Q: An arginine stands on a helix of the energy transducer TonB, from Paracoccaceae, beside the edge of a β-sheet. How does a 63-residue minibinder meet that site? Here are the sequences.

Target, possibly a single domain: MARPEREKAIKAATPDAEPSSSSVEAASTQPQSSAASRAGATDAKAQWGAAIRKRVERRKAYPRAAQGANGEVVVRMVIGTTGSLESVSVTRSSGNVELDKAALAAVRRAGRFPKAPEALEGNRHVFSLPIRFSP

Starting binder: MKILSITITKLKDLDGLFEEYRVQIKNKSGTLIDLDSYFPKKTNRETILSDIFEVIKEVLESN

This is the structural model for those sequences.
């Protein structure tokens, strides 16, 4: 009595297409979920960083005071779990103070970023973001 | 590289939402690093200093 539930459950509840790698394990909890969790966290952070960069790029504006200069500014951003900007610092100057100011302004104007993915541990997350300016 | 001084100066920021900190590192030849950092108002002092020190470390390591 009662047991080839596997066959019936598959037929009745085949809604679950493809969870992530958590289905790798047949045992109880998640023996390999630690490795899969780290891999998932790495991908999640990269995708989150791309969203952050996109928001900054949409706020980027070439400053007239830079008078046609080209340059790249690298900034260090600290973003909290809620997407709040907790700090932004220039870590590599473009050599043009107006471009450096414009990069910082773009980050501040991007405002609140998307929330951190749940796969990430910690309350503060650091990104290094290059911002290129061309007239 | 021989560092003579590290100066962290709080500047007035008219934004109302952020405070600006200027970070200068000098050696015998002059100013080696002169960078700006922004923090939301009411960020506690320990967080500001910790973040600034990480900036200093990153800049010095990437020279």
């Amino acid at each position: 009595m009662a047991r080839p539930e596997r066959e019936k459950a598959i037929k009745a509840a085949t809604p679950d297409a493809e969870p992530s790698s958590s289905s790798v394990e047949a045992a109880s909890t998640q023996p390999q979920s630690s490795a899969a969790s780290r891999a998932g966290a790495t991908d999640a952070k990269a995708q989150w960083g791309a969203a952050i960069r996109k928001r900054v790029e949409r706020r980027k504006a070439y400053p007239r005071a830079a008078q046609g200069a080209n340059g790249e500014v690298v900034v260090r951003m600290v973003i909290g779990t809620t997407g709040s900007l907790e700090s932004v610092s220039v870590t590599r100057s473009s050599g043009n103070v107006e471009l450096d100011k414009a990069a910082l302004a773009a980050v501040r104007r991007a405002g609140r970023f998307p929330k951190a993915p749940e796969a990430l541990e910690g309350n503060r997350h650091v990104f290094s973001l290059p911002i290129r300016f061309s007239p | 590289m021989k560092i003579l001084s590290i100066t962290i100066t709080k500047l007035k920021d008219l934004d109302g939402l952020f405070e600006e900190y200027r970070v200068q590192i000098k050696n015998k030849s002059g100013t080696l690093i002169d960078l700006d950092s922004y923090f939301p108002k009411k960020t506690n002092r320990e967080t500001i200093l910790s973040d600034i020190f990480e900036v200093i470390k990153e800049v010095l390591e990437s020279n």

A: The arginine is the target's Arg108, and it pairs with the binder's Asp15. The binder's third strand runs along the target's strand around Val88 and Val90, while its helix lies against the sheet. All structures and binding outcomes here are computed, not measured. Each design modifies the best design so far, and residues numbered above 63 are the target's.

Q: What happens with tyrosine in place of Asp15?

A: Predicted binding is much weaker. This loop aspartate forms a salt bridge with the target's Arg108, which neutral tyrosine cannot replace. The complex can no longer be modelled reliably, so blaming the lost charge is an inference.

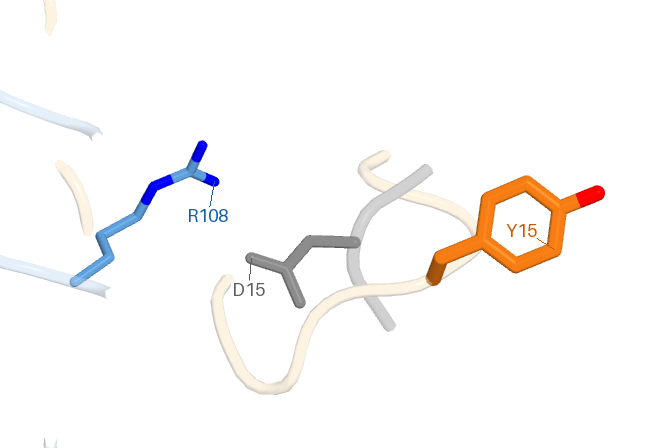
Tyrosine in place of Asp15 near Arg108, with the old side chain gray, the new one orange and the target blue. Dashes in these pictures mark polar contacts in a single prediction; some don't hold up in repeat predictions, and the text doesn't count them.

Q: And glutamate in place of Asp15, with alanine in place of Val59?

A: Predicted affinity is lower. Glutamate keeps the charge but reaches farther, and alanine shortens a helix side chain that rests on the target's Thr91. The binder's placement becomes uncertain, and either mutation could be responsible.

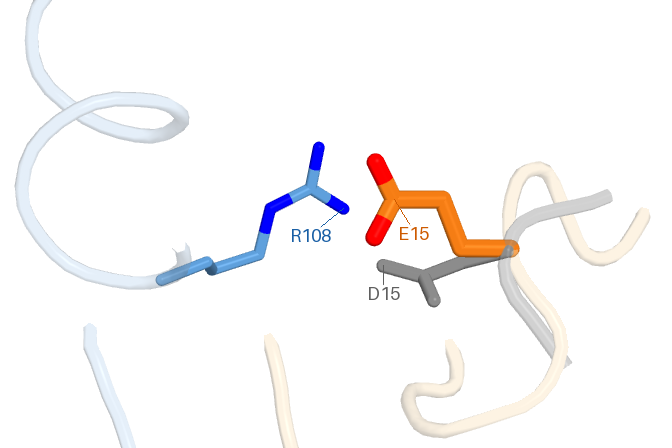
Glutamate in place of Asp15 near Arg108, laid onto the earlier design's pose.

Q: What about glycine in place of Asp13, with glutamate in place of Asp15?

A: This also weakens predicted binding, and no dependable structure emerges. Asp13 has no lasting target contact, though glycine could loosen its loop. Both designs containing Glu15 lose ground, suggesting that length matters alongside charge, but neither isolates it.

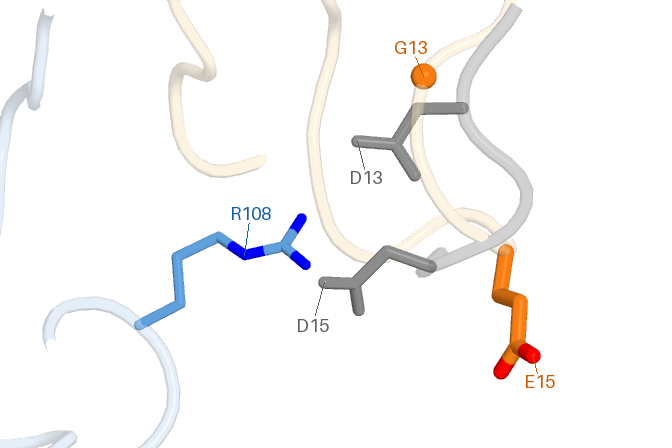
Glycine in place of Asp13 and glutamate in place of Asp15 near Arg108, laid onto the earlier pose.

Q: How does tryptophan in place of Phe18 fare?

A: Predicted binding is stronger, making this the best design so far. From the binder's second strand, both rings lie against the target's Leu85 and Arg108. The larger indole probably covers the leucine and the arginine's flat face more fully.

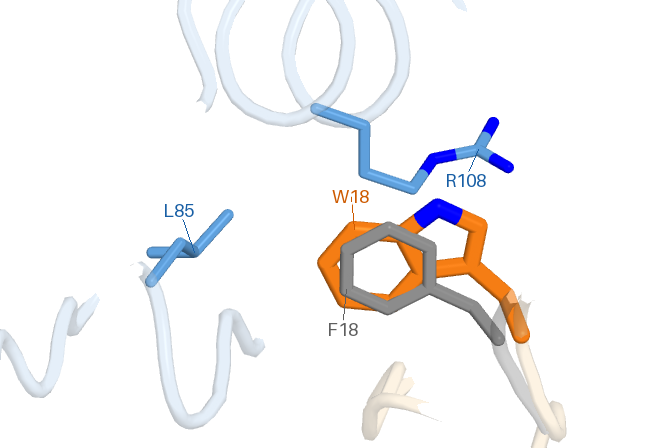
Tryptophan in place of Phe18, beside Leu85 and Arg108.

Q: What of leucine in place of Lys26, with lysine in place of Pro40?

A: Predicted affinity is far lower. Lys26, in the second strand, makes no steady target contact, while Pro40, in the third, touches the target's Glu86. Lysine would seem to suit that acid, but the modelled arrangement is too uncertain to explain the loss.

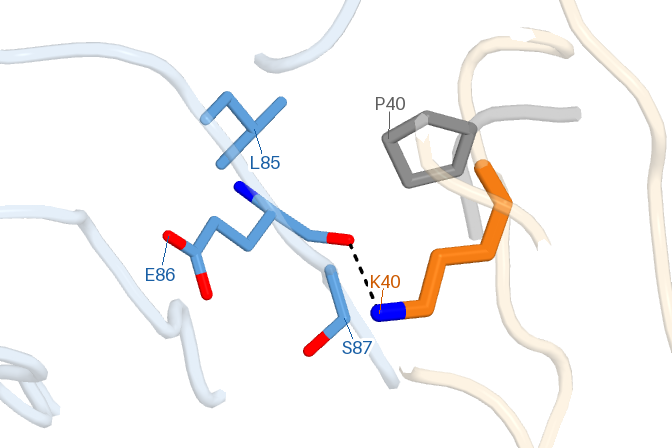
Lysine in place of Pro40, with Leu85, Glu86 and Ser87.

Q: And glutamate in place of Asp51?

A: Predicted binding is essentially unchanged, so Asp51 stays. From the binder's helix, aspartate hydrogen-bonds to the target's Ser87 and forms a salt bridge with Arg124. The longer glutamate pairs with Arg76 instead, apparently an even trade.

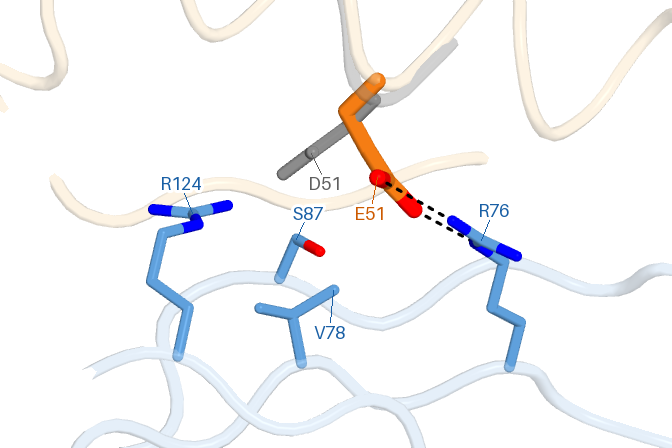
Glutamate in place of Asp51, among Arg76, Val78, Ser87 and Arg124.

Q: What about glutamate in place of Asp36, with tyrosine in place of Val55?

A: The pair makes predicted binding much weaker. Asp36 makes a backbone hydrogen bond with the target's Val90, whereas glutamate only grazes that strand. On the helix, Val55 sits against Ser89 and Thr91; tyrosine meets Arg76 and Thr91.

Other contacts shift too: the binder's Leu35 leaves Val90, Ser37 loses its packing on Ser89, and Tyr38 trades Arg108 for Val88. The bulky ring may pry the strands apart, though the mutations cannot be separated.

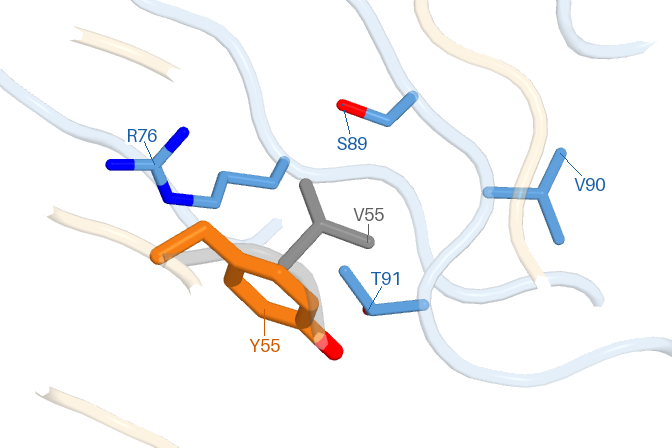
Tyrosine in place of Val55, with Arg76, Ser89, Val90 and Thr91.

Q: How about arginine in place of Pro40, with asparagine in place of Ser62?

A: Predicted affinity is higher, and both mutations join the best design so far. Arg40 still rests on the target's Glu86 and adds a backbone hydrogen bond to it, plausibly through the amide hydrogen that proline lacks. Asp51 loses its bond to Ser87, and neither residue at position 62 steadily touches the target.

Lysine also has that amide hydrogen, yet its design falls back. The accompanying mutations differ, so the credit remains uncertain.

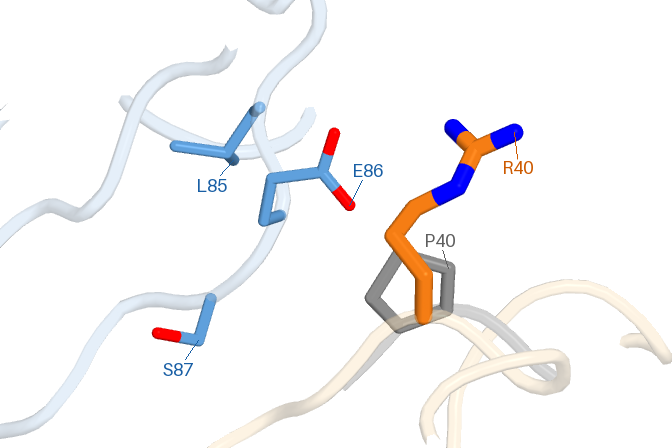
Arginine in place of Pro40, with Leu85, Glu86 and Ser87.

Q: What does asparagine in place of Val55 do?

A: It leaves predicted binding far weaker. Asparagine keeps touching the target's Thr91 and hydrogen-bonds to Arg76 and Ser89, but gives up valine's packing on Ser89. Those bonds probably fail to repay the cost of stripping water from an amide.

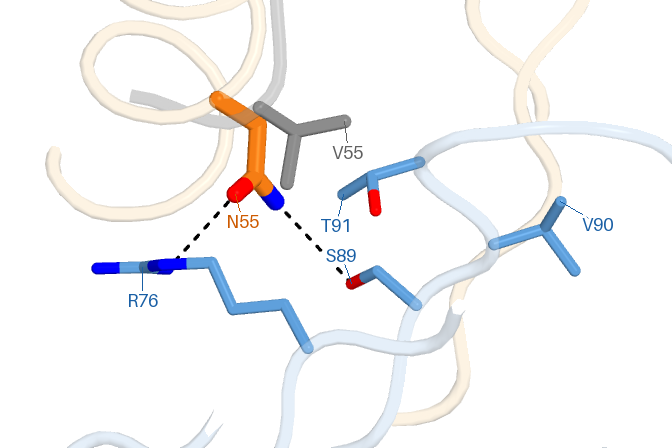
Asparagine in place of Val55, with Arg76, Ser89, Val90 and Thr91.

Q: And tyrosine in place of Phe39, with arginine in place of Glu54?

A: Predicted affinity is much lower, with no trustworthy model of the complex. Phe39, on the pairing strand, lies against the target's Ser87, and Glu54, on the helix, brushes Arg76. The added hydroxyl might crowd the interface, or the new arginine might repel Arg76.

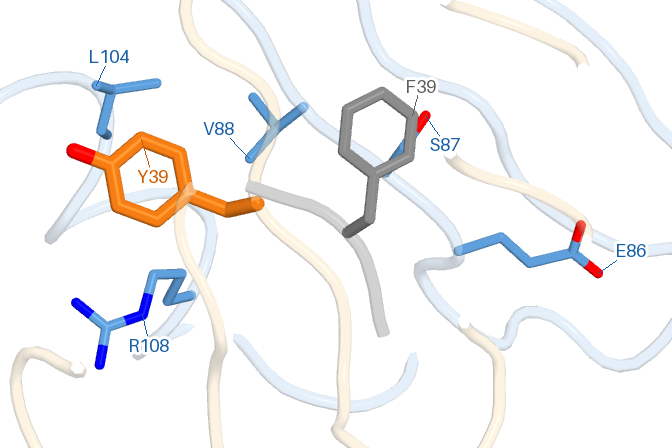
Tyrosine in place of Phe39, with Glu86, Ser87, Val88, Leu104 and Arg108.

Q: What about methionine in place of Asp51, with isoleucine in place of Glu54?

A: Here predicted binding is far weaker. In the best design so far, Asp51 forms salt bridges with the target's Arg76 and Arg124. Methionine instead packs against Val78 and Arg124, and isoleucine against Arg76, while the binder's Glu58 leaves Thr91 to pair with Arg76. Nonpolar contact seems a poor substitute for acids beside these arginines.

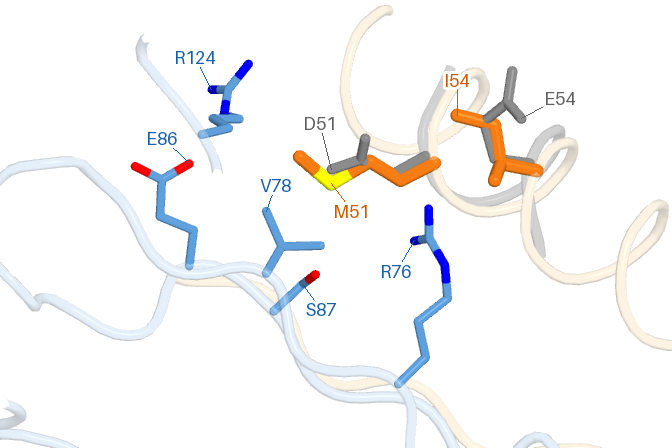
Methionine in place of Asp51 and isoleucine in place of Glu54 near Arg76, Val78 and Arg124, with the old binder laid onto the new pose.

Q: How does glutamate in place of Leu35 fare with phenylalanine in place of Asp51?

A: Much lower affinity is predicted, and the binder's position is unresolved. Leu35, on the pairing strand, covers the target's Val90 and Thr91. The design puts a charge at that nonpolar contact and removes the one facing Arg76 and Arg124; either could hurt.

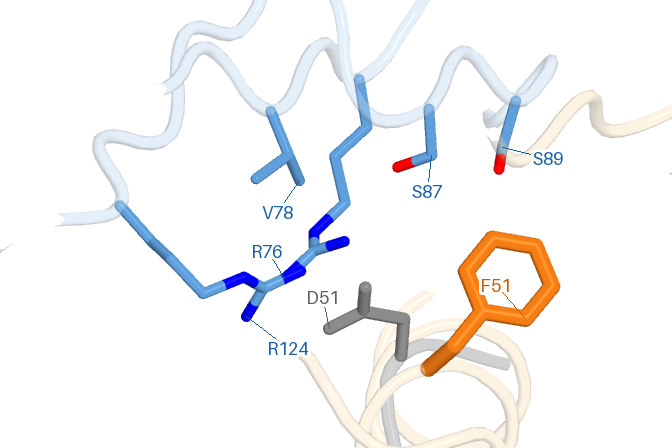
Phenylalanine in place of Asp51 near Arg76 and Arg124, laid onto the earlier pose.

Q: And alanine in place of Ser37?

A: Predicted binding is weaker. Both side chains touch the target's Ser89 across the paired strands, but only serine hydrogen-bonds to it. Losing that hydroxyl probably outweighs a new contact between the binder's Trp18 and Glu86.

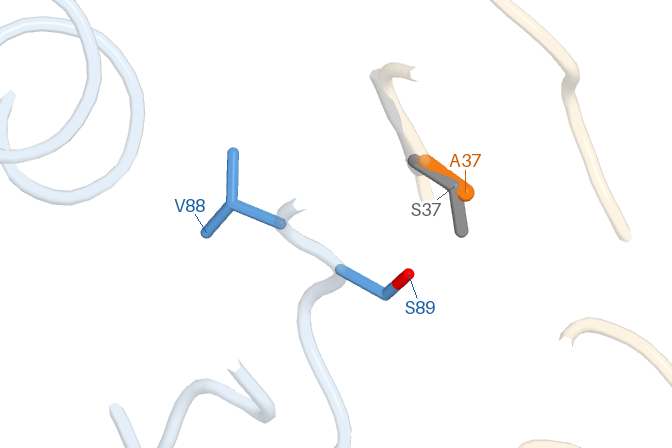
Alanine in place of Ser37, beside Val88 and Ser89.

Q: What of asparagine in place of Asp51, with arginine in place of Glu58?

A: Predicted affinity is far lower, and no reliable arrangement appears. Asparagine removes the charge paired with the target's Arg76 and Arg124. Arginine replaces a helix acid resting on Thr91, adding positive charge near an already positive patch, which plausibly compounds the loss.

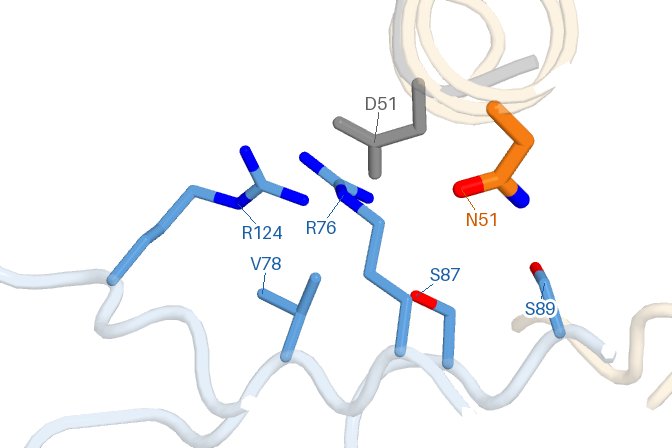
Asparagine in place of Asp51 near Arg76 and Arg124, laid onto the earlier pose.

Q: What about methionine in place of Leu35, with alanine in place of Arg40?

A: Much weaker binding is predicted. The mutations alter both ends of the pairing stretch, where leucine covers the target's Val90 and Thr91 and arginine lies along Glu86. Alanine could still make the backbone bond, so side-chain packing may matter, but the structure is too doubtful to tell.

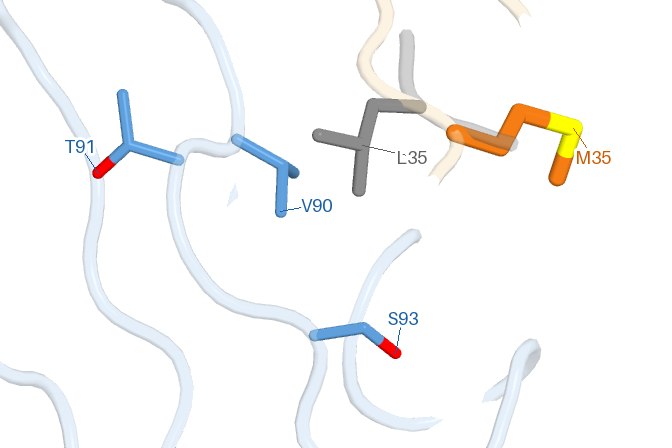
Methionine in place of Leu35 near Val90, Thr91 and Ser93, laid onto the earlier pose.

Q: And proline in place of Leu14, with asparagine in place of Glu58?

A: These lower the predicted affinity. Leu14, in the loop, skims the target's Arg108, whereas proline has no steady contact. Glu58 rests on Thr91, which the shorter asparagine hardly reaches. Either small loss could contribute.

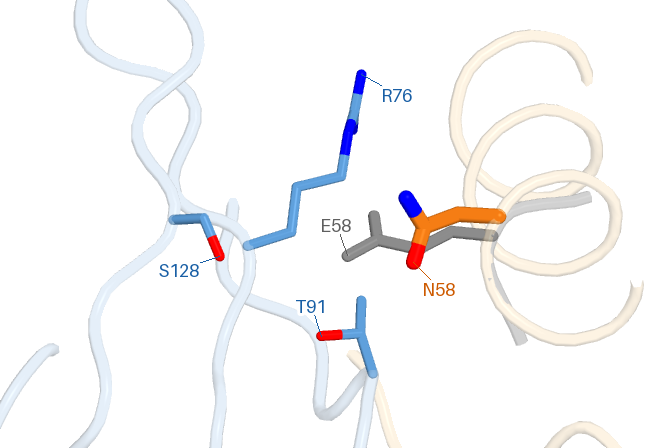
Asparagine in place of Glu58, with Arg76, Thr91 and Ser128.

Q: What does glutamate in place of Leu35 do alone?

A: Predicted binding is far weaker, so this mutation is damaging even with Asp51 intact. The binder has no dependable placement, but a carboxylate is presumably a poor replacement for leucine against the target's Val90 and Thr91.

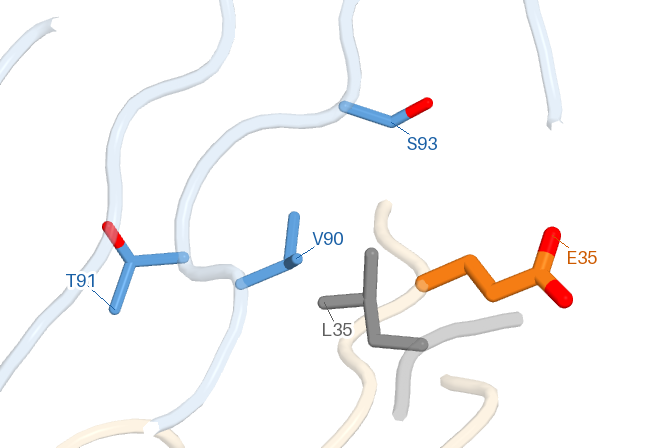
Glutamate in place of Leu35, with Val90, Thr91 and Ser93.

Q: How about asparagine in place of Ser37?

A: Predicted affinity is lower. Asparagine retains both the packing and the hydrogen bond with the target's Ser89, but the binder's Leu35 slips off Thr91. Together with the alanine result, this suggests that the position needs a side chain both polar and small.

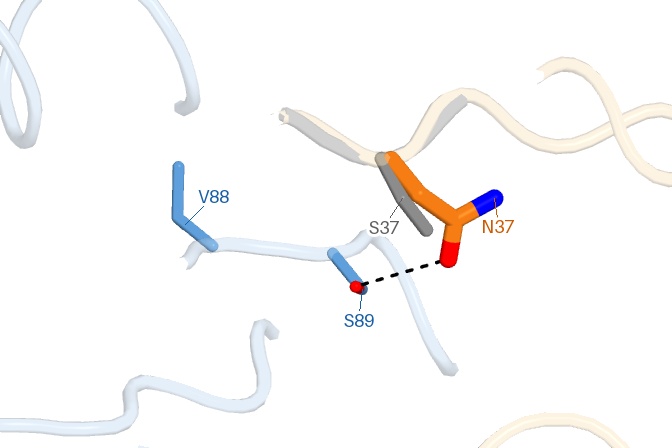
Asparagine in place of Ser37 beside Val88 and Ser89, with the old binder laid onto the new pose.

Q: And proline in place of Gly16, with leucine in place of Asp36?

A: Predicted binding is stronger, and both mutations are kept. Leu36 preserves the backbone bond to the target's Val90 and adds packing against Lys101 and Leu104 on its helix, where leucine suits the hydrocarbon surfaces. Leu35 now reaches Ser93.

Neither residue at position 16 steadily touches the target, but proline may stiffen the loop, where Asp15 regains a salt bridge with Arg108 that had lapsed. Neither mutation is tested alone.

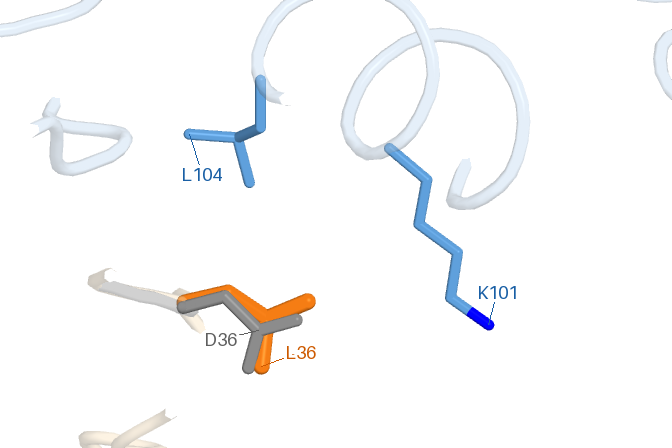
Leucine in place of Asp36, beside Lys101 and Leu104.

Q: Which design is best overall?

A: That last one, carrying Pro16, Trp18, Leu36, Arg40 and Asn62. Its interface is confidently modelled, and its predicted binding is much stronger than the starting binder's.

Final binder: MKILSITITKLKDLDPLWEEYRVQIKNKSGTLIDLLSYFRKKTNRETILSDIFEVIKEVLENN

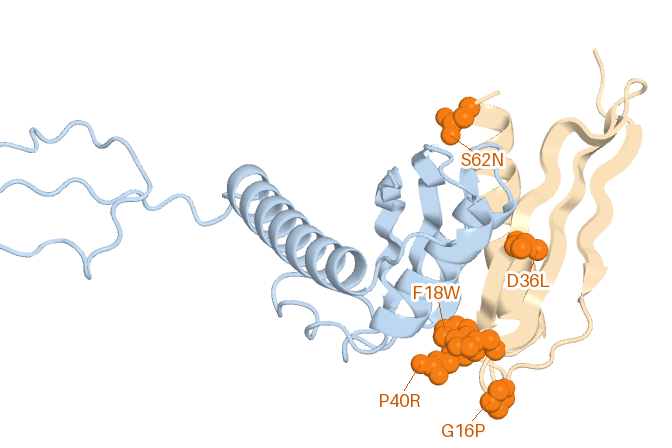
The whole final complex, with the target pale blue, the binder pale orange and side chains that differ from the start as orange spheres.

Q: What does this target want from a binder?

A: The predictions favor a strand that pairs with the target's edge, with binder positions 36, 38 and 40 making backbone bonds to Val90, Val88 and Glu86. Along it, they favor leucine at 35, a small hydroxyl at 37, and the retained aromatic rings at 38 and 39. Leucine at 36 and arginine at 40 also look favorable, though each arrives with another mutation.

Around the target's Arg108, they favor aspartate at binder position 15 and tryptophan at 18. On the binder's helix, they favor an acid at 51 facing Arg76 or Arg124, and compact, nonpolar valine at 55.

The predictions argue against a charge at 35, tyrosine at 15, and asparagine at 37 or 55. Less certainly, since the evidence comes from paired mutations, they discourage bulk at 55 and neutralizing or reversing the helix acids at 51, 54 and 58.